# Designing a minibinder against a protein adenylyltransferase

Target, a protein adenylyltransferase from *Methanobrevibacter* (possibly one domain of it): MNRKEIAIDFANSLNHPEIEKIILFGSVARGDDTEDSDIDVIIFVANERDEFKINDDVYTKVMDIVCNNMEYISAKIININHYNKYKHNAFYSNVDKEGVILA

Starting design, a 75-residue minibinder: MEPVRLTMERDGDRVTLTLELTPEAAERLRKKRPKMERYLKALHAFAKQLVKGGDVEKARQKVKNFGEMVKRNAQ

Modelled complex:
Amino acid sequence: MNRKEIAIDFANSLNHPEIEKIILFGSVARGDDTEDSDIDVIIFVANERDEFKINDDVYTKVMDIVCNNMEYISAKIININHYNKYKHNAFYSNVDKEGVILA
Amino acid sequence: MEPVRLTMERDGDRVTLTLELTPEAAERLRKKRPKMERYLKALHAFAKQLVKGGDVEKARQKVKNFGEMVKRNAQ
């Protein structure tokens, strides 16, 4: 299973109403990933404290992918209001430029 | 002598993972999976969390599954 397929399956497995969207970014999204690359993913949640509602499930699924595929999803859970407030910073600008919406 | 053996030992909440490799398996794994130490550290933390939560059998299964992946990557 290729890295984009792994990222899509990961995103589709997260059935949480708190999630606004999930974006693949970084070298896998650009198509220039190497053997050492992580699969970079941002999970946007609606509310400030929603990370705590989903983080155990996210962590479990990341570890299942390590165990089953020997791939690492570097998942960041970000409040959408934080993103909107700071979206002109370099990090979010790169995510907007190269990101691929997974869910 | 198996080329890869990954075992989990538990003493209460303490978890020890042991990865045993033949020199040939170690060299292949080093080339193919340079981040192996990172994955092993993550597995150890996950196994400790599962054991602390009472899910010892789930921890053993995760360690077993990872061991099979290491075997594939060391061939």

The site combines a greasy patch with acidic surroundings. Target residues T60, M63, D64, V66, C67 and N68 lie on a helix, and M70, E71 and Y72 follow in a loop. A second loop carries E35, D36 and D38, while R3 and Y59 are also helical.

The starting binder met this surface with its second and third helices. K35 and R38 reached the acidic loop, and K62 paired with D64. M36, Y39, A42, F46, F66 and M69 covered the greasy patch.

All structures and outcomes here were computed, not measured, and the predicted effects on binding may be wrong. Each step was compared with the working design, the best found so far.

## 1. R38Y/F66E

This pair, on helices 2 and 3, scored below the working design, which stayed unchanged. R38 had formed a salt bridge with the target's D38 and packed against Y72; F66 had packed on V66 and M70. The variant's placement was too uncertain to read new contacts. Tyrosine cannot replace arginine's positive charge, and glutamate puts a negative charge where a greasy ring had been, so either change may have hurt.

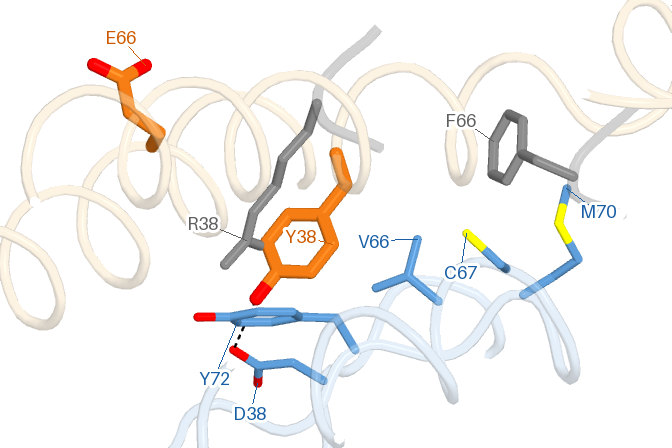
R38Y/F66E beside target residues D38, V66, C67, M70 and Y72, with the old side chains in gray, the new ones in orange and the target in blue. Dashes in these pictures mark polar contacts in a single prediction; the text follows the consensus of the predictions, so the two can differ.

## 2. A45S/F66D

Predicted binding was weaker with these two replacements, and neither was kept. A45, on helix 2, had made only slight contact with the target's Y59, whereas F66 had packed on V66 and M70. No reliable new placement emerged. The likelier problem was aspartate, which is short and charged and poorly suited to a greasy surface, though the pair was not separated.

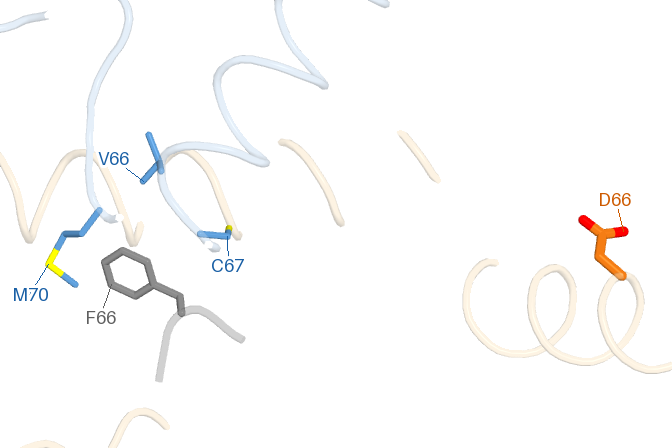
F66D laid onto the earlier design's pose, near target residues V66, C67 and M70.

## 3. L43K/F46V

The model expected this helix 2 pair to reduce affinity, so the working design stood. L43 had lightly touched the target's C67, and F46 had packed on T60 and M63. The variant's contacts could not be assigned with confidence. Valine is smaller than phenylalanine and probably covered less of M63, but the added lysine may have contributed too.

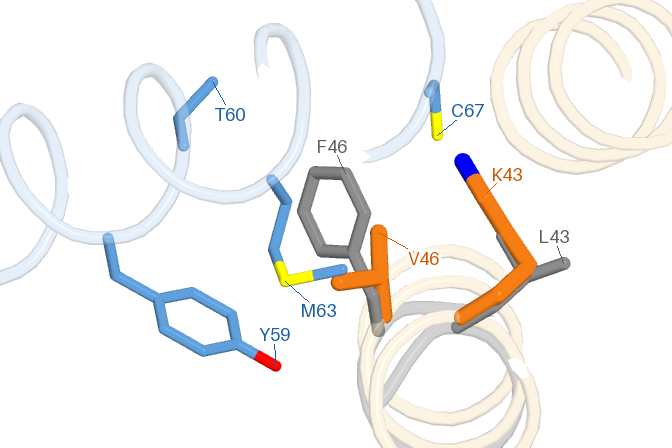
L43K/F46V laid onto the earlier design's pose, near target residues Y59, T60, M63 and C67.

## 4. M69F

This single replacement on helix 3 was predicted to destabilize the complex and was dropped. M69 had packed on the target's N68, N69 and M70. The new ring had no dependable placement. Phenylalanine is bulkier and more rigid than methionine, so it may have fitted this surface less well.

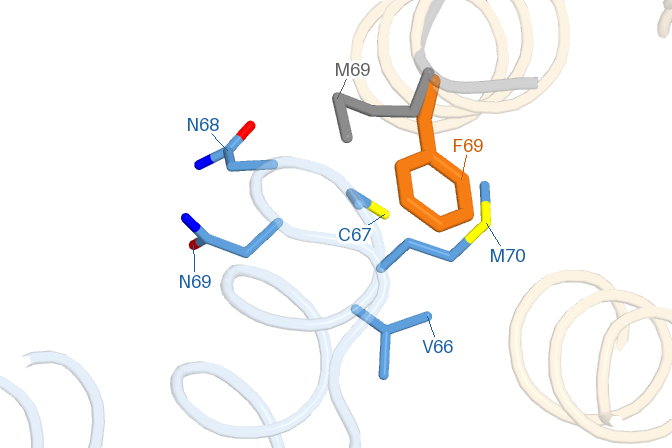
M69F laid onto the earlier design's pose, near target residues V66, C67, N68, N69 and M70.

## 5. M69Y

Tyrosine at the same position also scored below the working design, which again carried forward. The contacts at stake were the same: N68, N69 and M70 of the target. Once more, the modelled placement was unclear. Tyrosine adds a hydroxyl to a similarly rigid ring, and that polar group did not rescue the predicted binding.

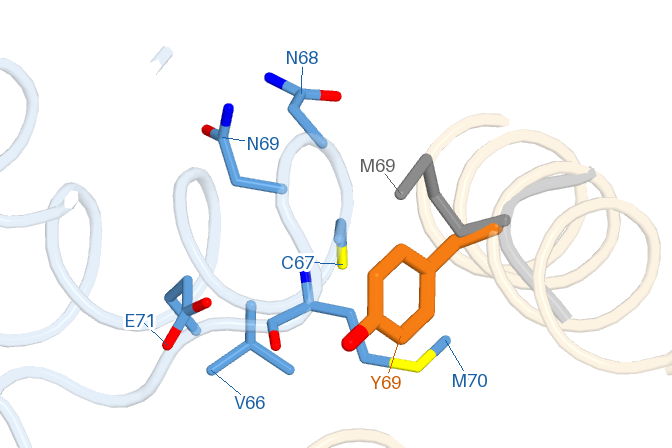
M69Y laid onto the earlier design's pose, near target residues V66, C67, N68, N69, M70 and E71.

## 6. R38G/F46W

Together, these helix 2 replacements gave weaker predicted binding, and the working design was retained. R38 had paired with the target's D38 and packed on Y72, while F46 had packed on T60 and M63. The new arrangement could not be trusted in detail. Glycine removes the whole charged side chain, a plausible cost; whether the larger tryptophan also hurt remains open.

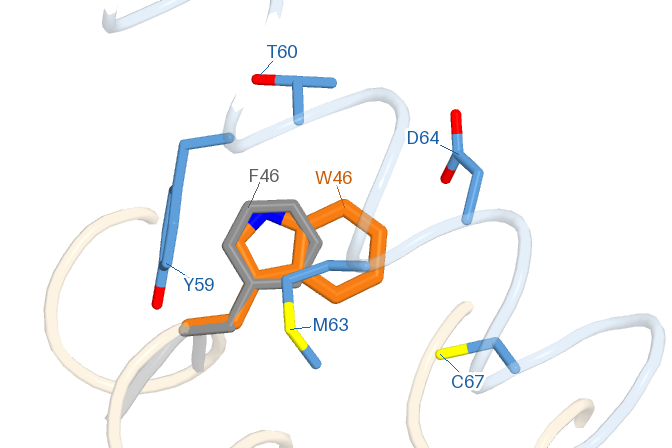
F46W laid onto the earlier design's pose, near target residues Y59, T60, M63, D64 and C67.

## 7. P3D/K62N

This pair scored above the working design and replaced it. P3, in the loop before the first strand, had no steady target contact, and neither did D3. On helix 3, K62 gave up its salt bridge with the target's D64, and N62 only grazed T60 and M63.

The binder also shifted. F66 gained packing on M63, M69 gained packing on C67, and R72 hydrogen-bonded to the backbone of C67. In exchange, K35 lost its contacts with D36 and D38, and R38 lost Y72. The new helix 3 contacts may have outweighed these losses, but the gain cannot be assigned to either replacement.

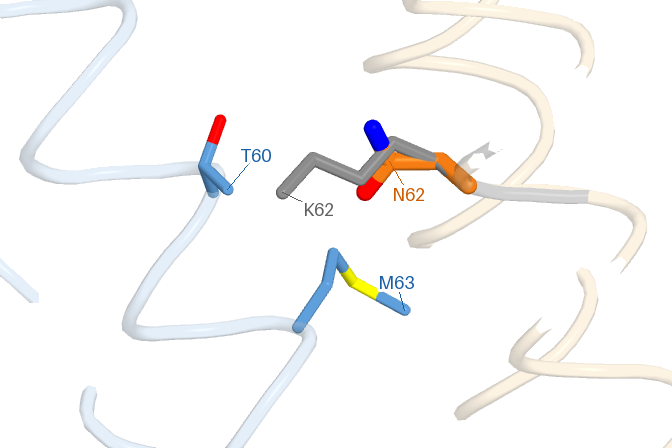
K62N near target residues T60 and M63, with the earlier binder laid onto the new pose.

## 8. K35L/R38A

Predicted binding was far weaker, and the working design remained in place. On helix 2, K35 had hydrogen-bonded to the backbone of the target's E35, despite lying near the like-charged R3, and R38 had held its salt bridge with D38. No secure new contacts could be described. Both replacements removed positive charge beside an acidic loop, which probably explains much of the loss.

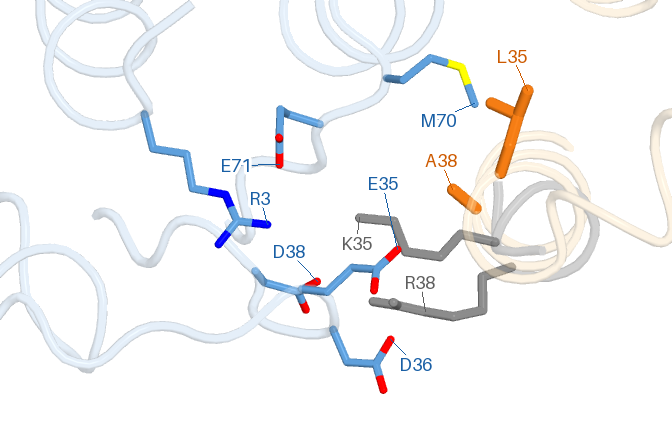
K35L/R38A laid onto the earlier design's pose, near target residues R3, E35, D36, D38, M70 and E71.

## 9. M36E/F66L

The pair was expected to reduce affinity and was not adopted. M36, on helix 2, had packed on the target's M70, but E36 had no steady contact. At position 66, leucine kept the packing on M63 and lost that on C67.

Elsewhere, Y39 lost M70 and R72 lost its hydrogen bond to C67, while P34, R38 and K58 gained contacts with M70, Y72 and D56. Leucine's smaller, non-aromatic side chain probably covered less surface, and the charged E36 suited M70 poorly.

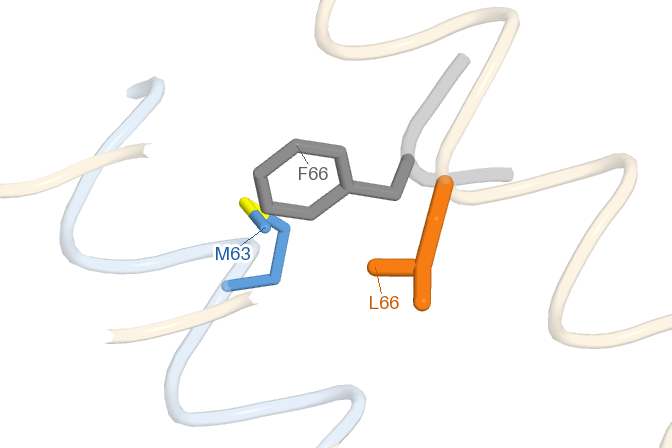
F66L near target residue M63, with the earlier binder laid onto the new pose.

## 10. P34E

This lone replacement, at the start of helix 2, was predicted to stabilize the complex and was carried forward. Neither P34 nor E34 had a steady target contact. The visible gains lay elsewhere: K32 packed on the target's M70, and Q49 hydrogen-bonded to N55. The benefit therefore looks indirect, and the contacts do not show how it arose.

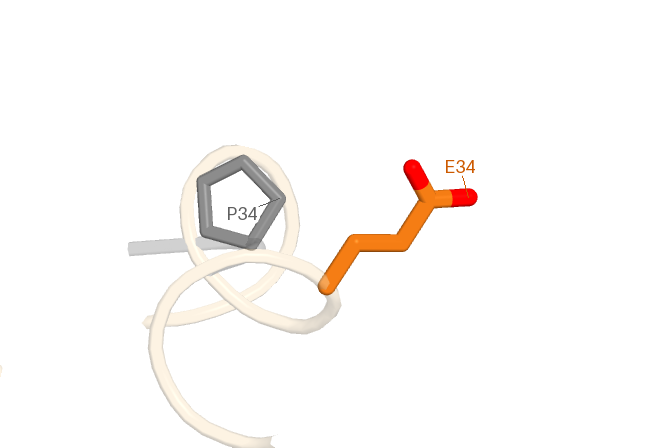
P34E, with no target residue close enough to be drawn.

## 11. N73F

Placing phenylalanine near the end of helix 3 scored far below the working design, so N73 stayed. Both side chains made only slight contact with the target's M70. The larger changes were losses elsewhere: K32 and K35 no longer packed on M70, nor Y39 on Y72, although R38 regained Y72. The bulky ring may have disturbed how the binder sat.

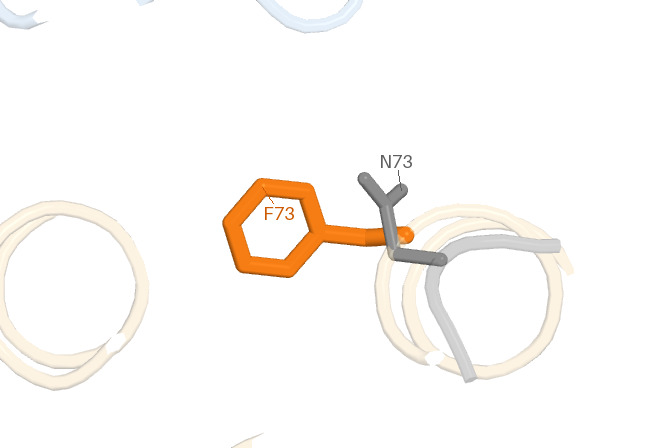
N73F, with the earlier binder laid onto the new pose and no target residue close enough to be drawn.

## 12. K35L/R72F

These replacements were predicted to destabilize the complex severely, and the working design was unchanged. K35 had packed on the target's M70, and R72, on helix 3, had hydrogen-bonded to the backbone of C67. The variant's placement was not dependable. Leucine can still offer greasy contact but has no charge, and phenylalanine cannot make R72's side-chain hydrogen bond; the two effects were not separated.

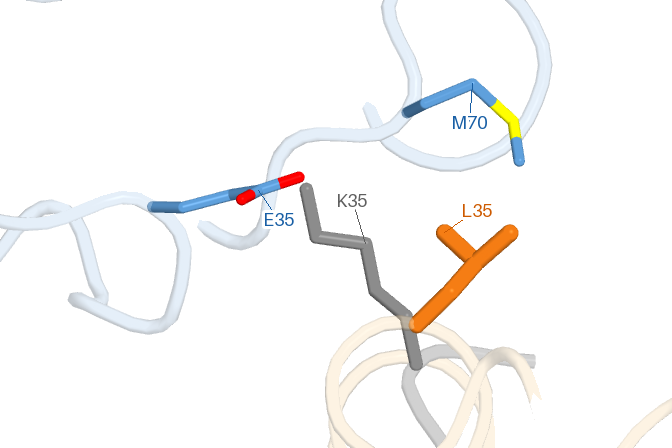
K35L near target residues E35 and M70.

## 13. A42F/L43V

Here too, predicted binding was much weaker, and both original residues were kept. On helix 2, A42 had packed on the target's Y72 and L43 on M63. The new contacts were too uncertain to interpret. Phenylalanine is far larger than alanine and may have crowded the interface, while valine offers slightly less greasy surface than leucine.

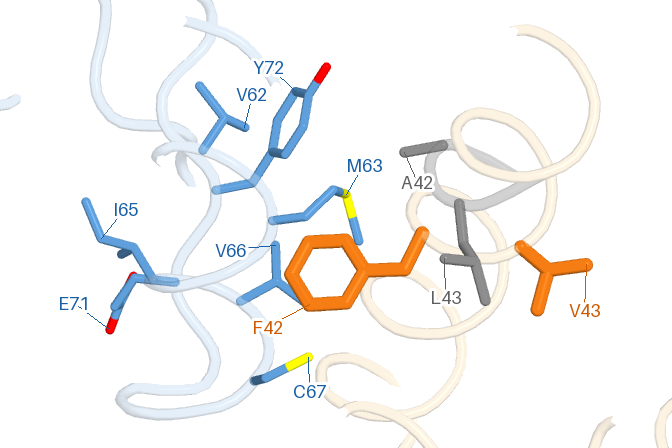
A42F/L43V laid onto the earlier design's pose, near target residues V62, M63, I65, V66, C67, E71 and Y72.

## 14. A47V/N62Y

This pair scored far above the previous best and became the working design. V47, on helix 2, had no steady target contact, just like A47. On helix 3, N62 had barely reached the target's M63, whereas Y62 packed on M63 and D64 and hydrogen-bonded to D64.

K35 also gained a salt bridge with E35 and a hydrogen bond to the backbone of M70, and K32 packed on E35. A42, F46 and Q49 each lost a contact. Tyrosine's ring and hydroxyl suit a site that is part greasy, part acidic, though A47V may have helped.

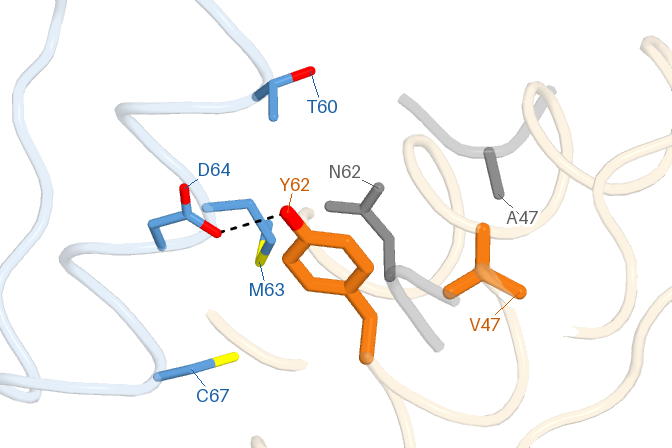
A47V/N62Y near target residues T60, M63, D64 and C67.

## 15. K35W/F46H

Both replacements fell on helix 2, and the model expected a large loss of affinity; neither was accepted. K35 had formed salt bridges with the target's E35 and E71, hydrogen bonds to the backbone of E35 and M70, and packing on M70. F46 had packed on T60 and M63. No trustworthy new pose was available. Tryptophan cannot supply lysine's charge, and histidine is more polar than phenylalanine.

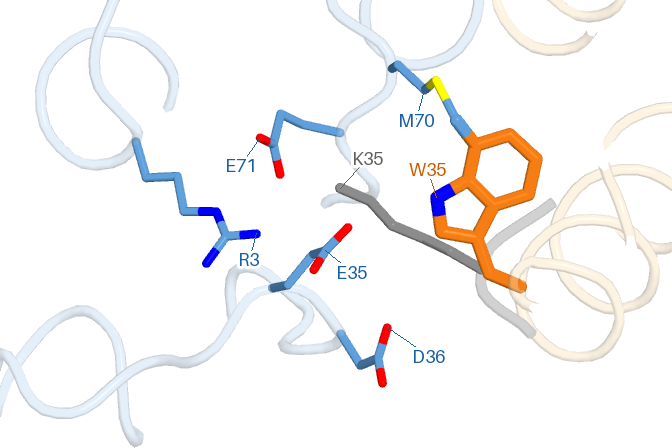
K35W near target residues R3, E35, D36, M70 and E71.

## 16. N65V/M69K

The helix 3 pair gave weaker predicted binding and was set aside. V65 still packed on the target's C67, as N65 had. K69 kept M70 and reached N68 and N69, but lost C67. Y62 moved from M63 to C67, and R72 lost its hydrogen bond to C67. Lysine's charge probably suited this greasy spot less well than methionine.

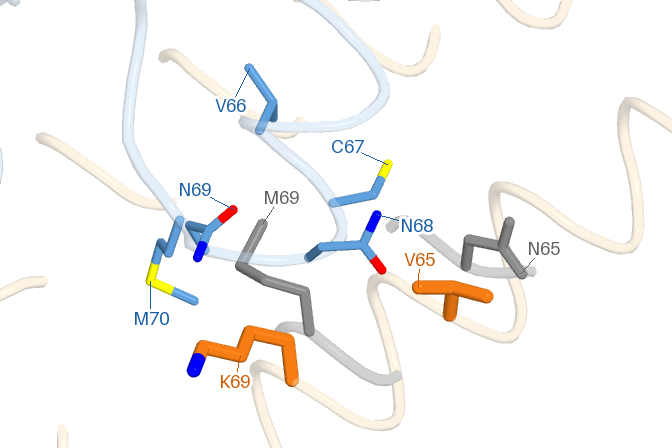
N65V/M69K near target residues V66, C67, N68, N69 and M70.

## 17. A42S

This small replacement on helix 2 scored below the working design and was not kept. Serine made the same slight contacts with the target's M63 and Y72 as alanine had. N65 lost its packing on C67, and R72 lost its hydrogen bond there. Serine's added polarity may be unwelcome beside M63, but its own contacts do not explain the result.

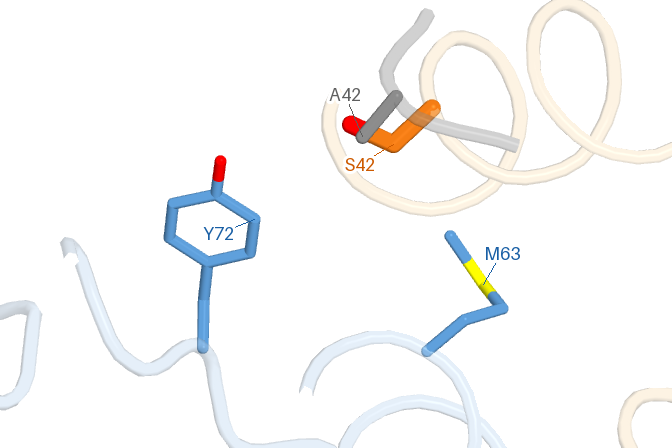
A42S near target residues M63 and Y72.

## The best design and what this target wants

The overall best was the design from step 14, which carries P3D, P34E, A47V and K62Y relative to the start: MEDVRLTMERDGDRVTLTLELTPEAAERLRKKREKMERYLKALHAFVKQLVKGGDVEKARQYVKNFGEMVKRNAQ

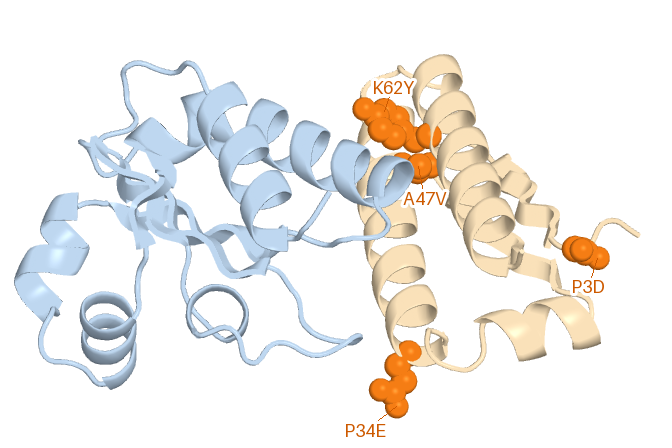
The whole complex, with the target in pale blue, the binder in pale orange and the side chains that differ from the start as orange spheres.

Its predicted binding was far stronger than the starting design's. The predictions favor a binder that matches both halves of the site.

Facing the acidic loop, they favor long, positively charged side chains at binder positions 35 and 38. K35 reached the target's E35, E71 and M70, and R38 reached D36 and D38. Every replacement tried at either position scored worse, though always alongside another change.

Against M63, V66, C67 and M70, they favor greasy side chains: Y39, L43, F46, F66 and M69. At 66, glutamate, aspartate and leucine all came in losing pairs, as did valine, tryptophan and histidine at 46. The evidence at 69 is cleaner, since phenylalanine and tyrosine each lowered the prediction alone. Position 42 appears to want a small, nonpolar residue: serine lost alone, and phenylalanine lost in a pair.

At position 62, the favored side chain is tyrosine, which can pack on M63 and hydrogen-bond to D64. Lysine's salt bridge with D64 proved dispensable, although both changes at this position came with partners. R72 is worth keeping for its hydrogen bond to C67, and N73 should not be made bulky.

The main things to avoid are losing positive charge beside the acidic loop, placing charge on the greasy patch, and adding bulk where the fit is close. P34E is a reminder that a residue without a steady contact can still matter to the prediction.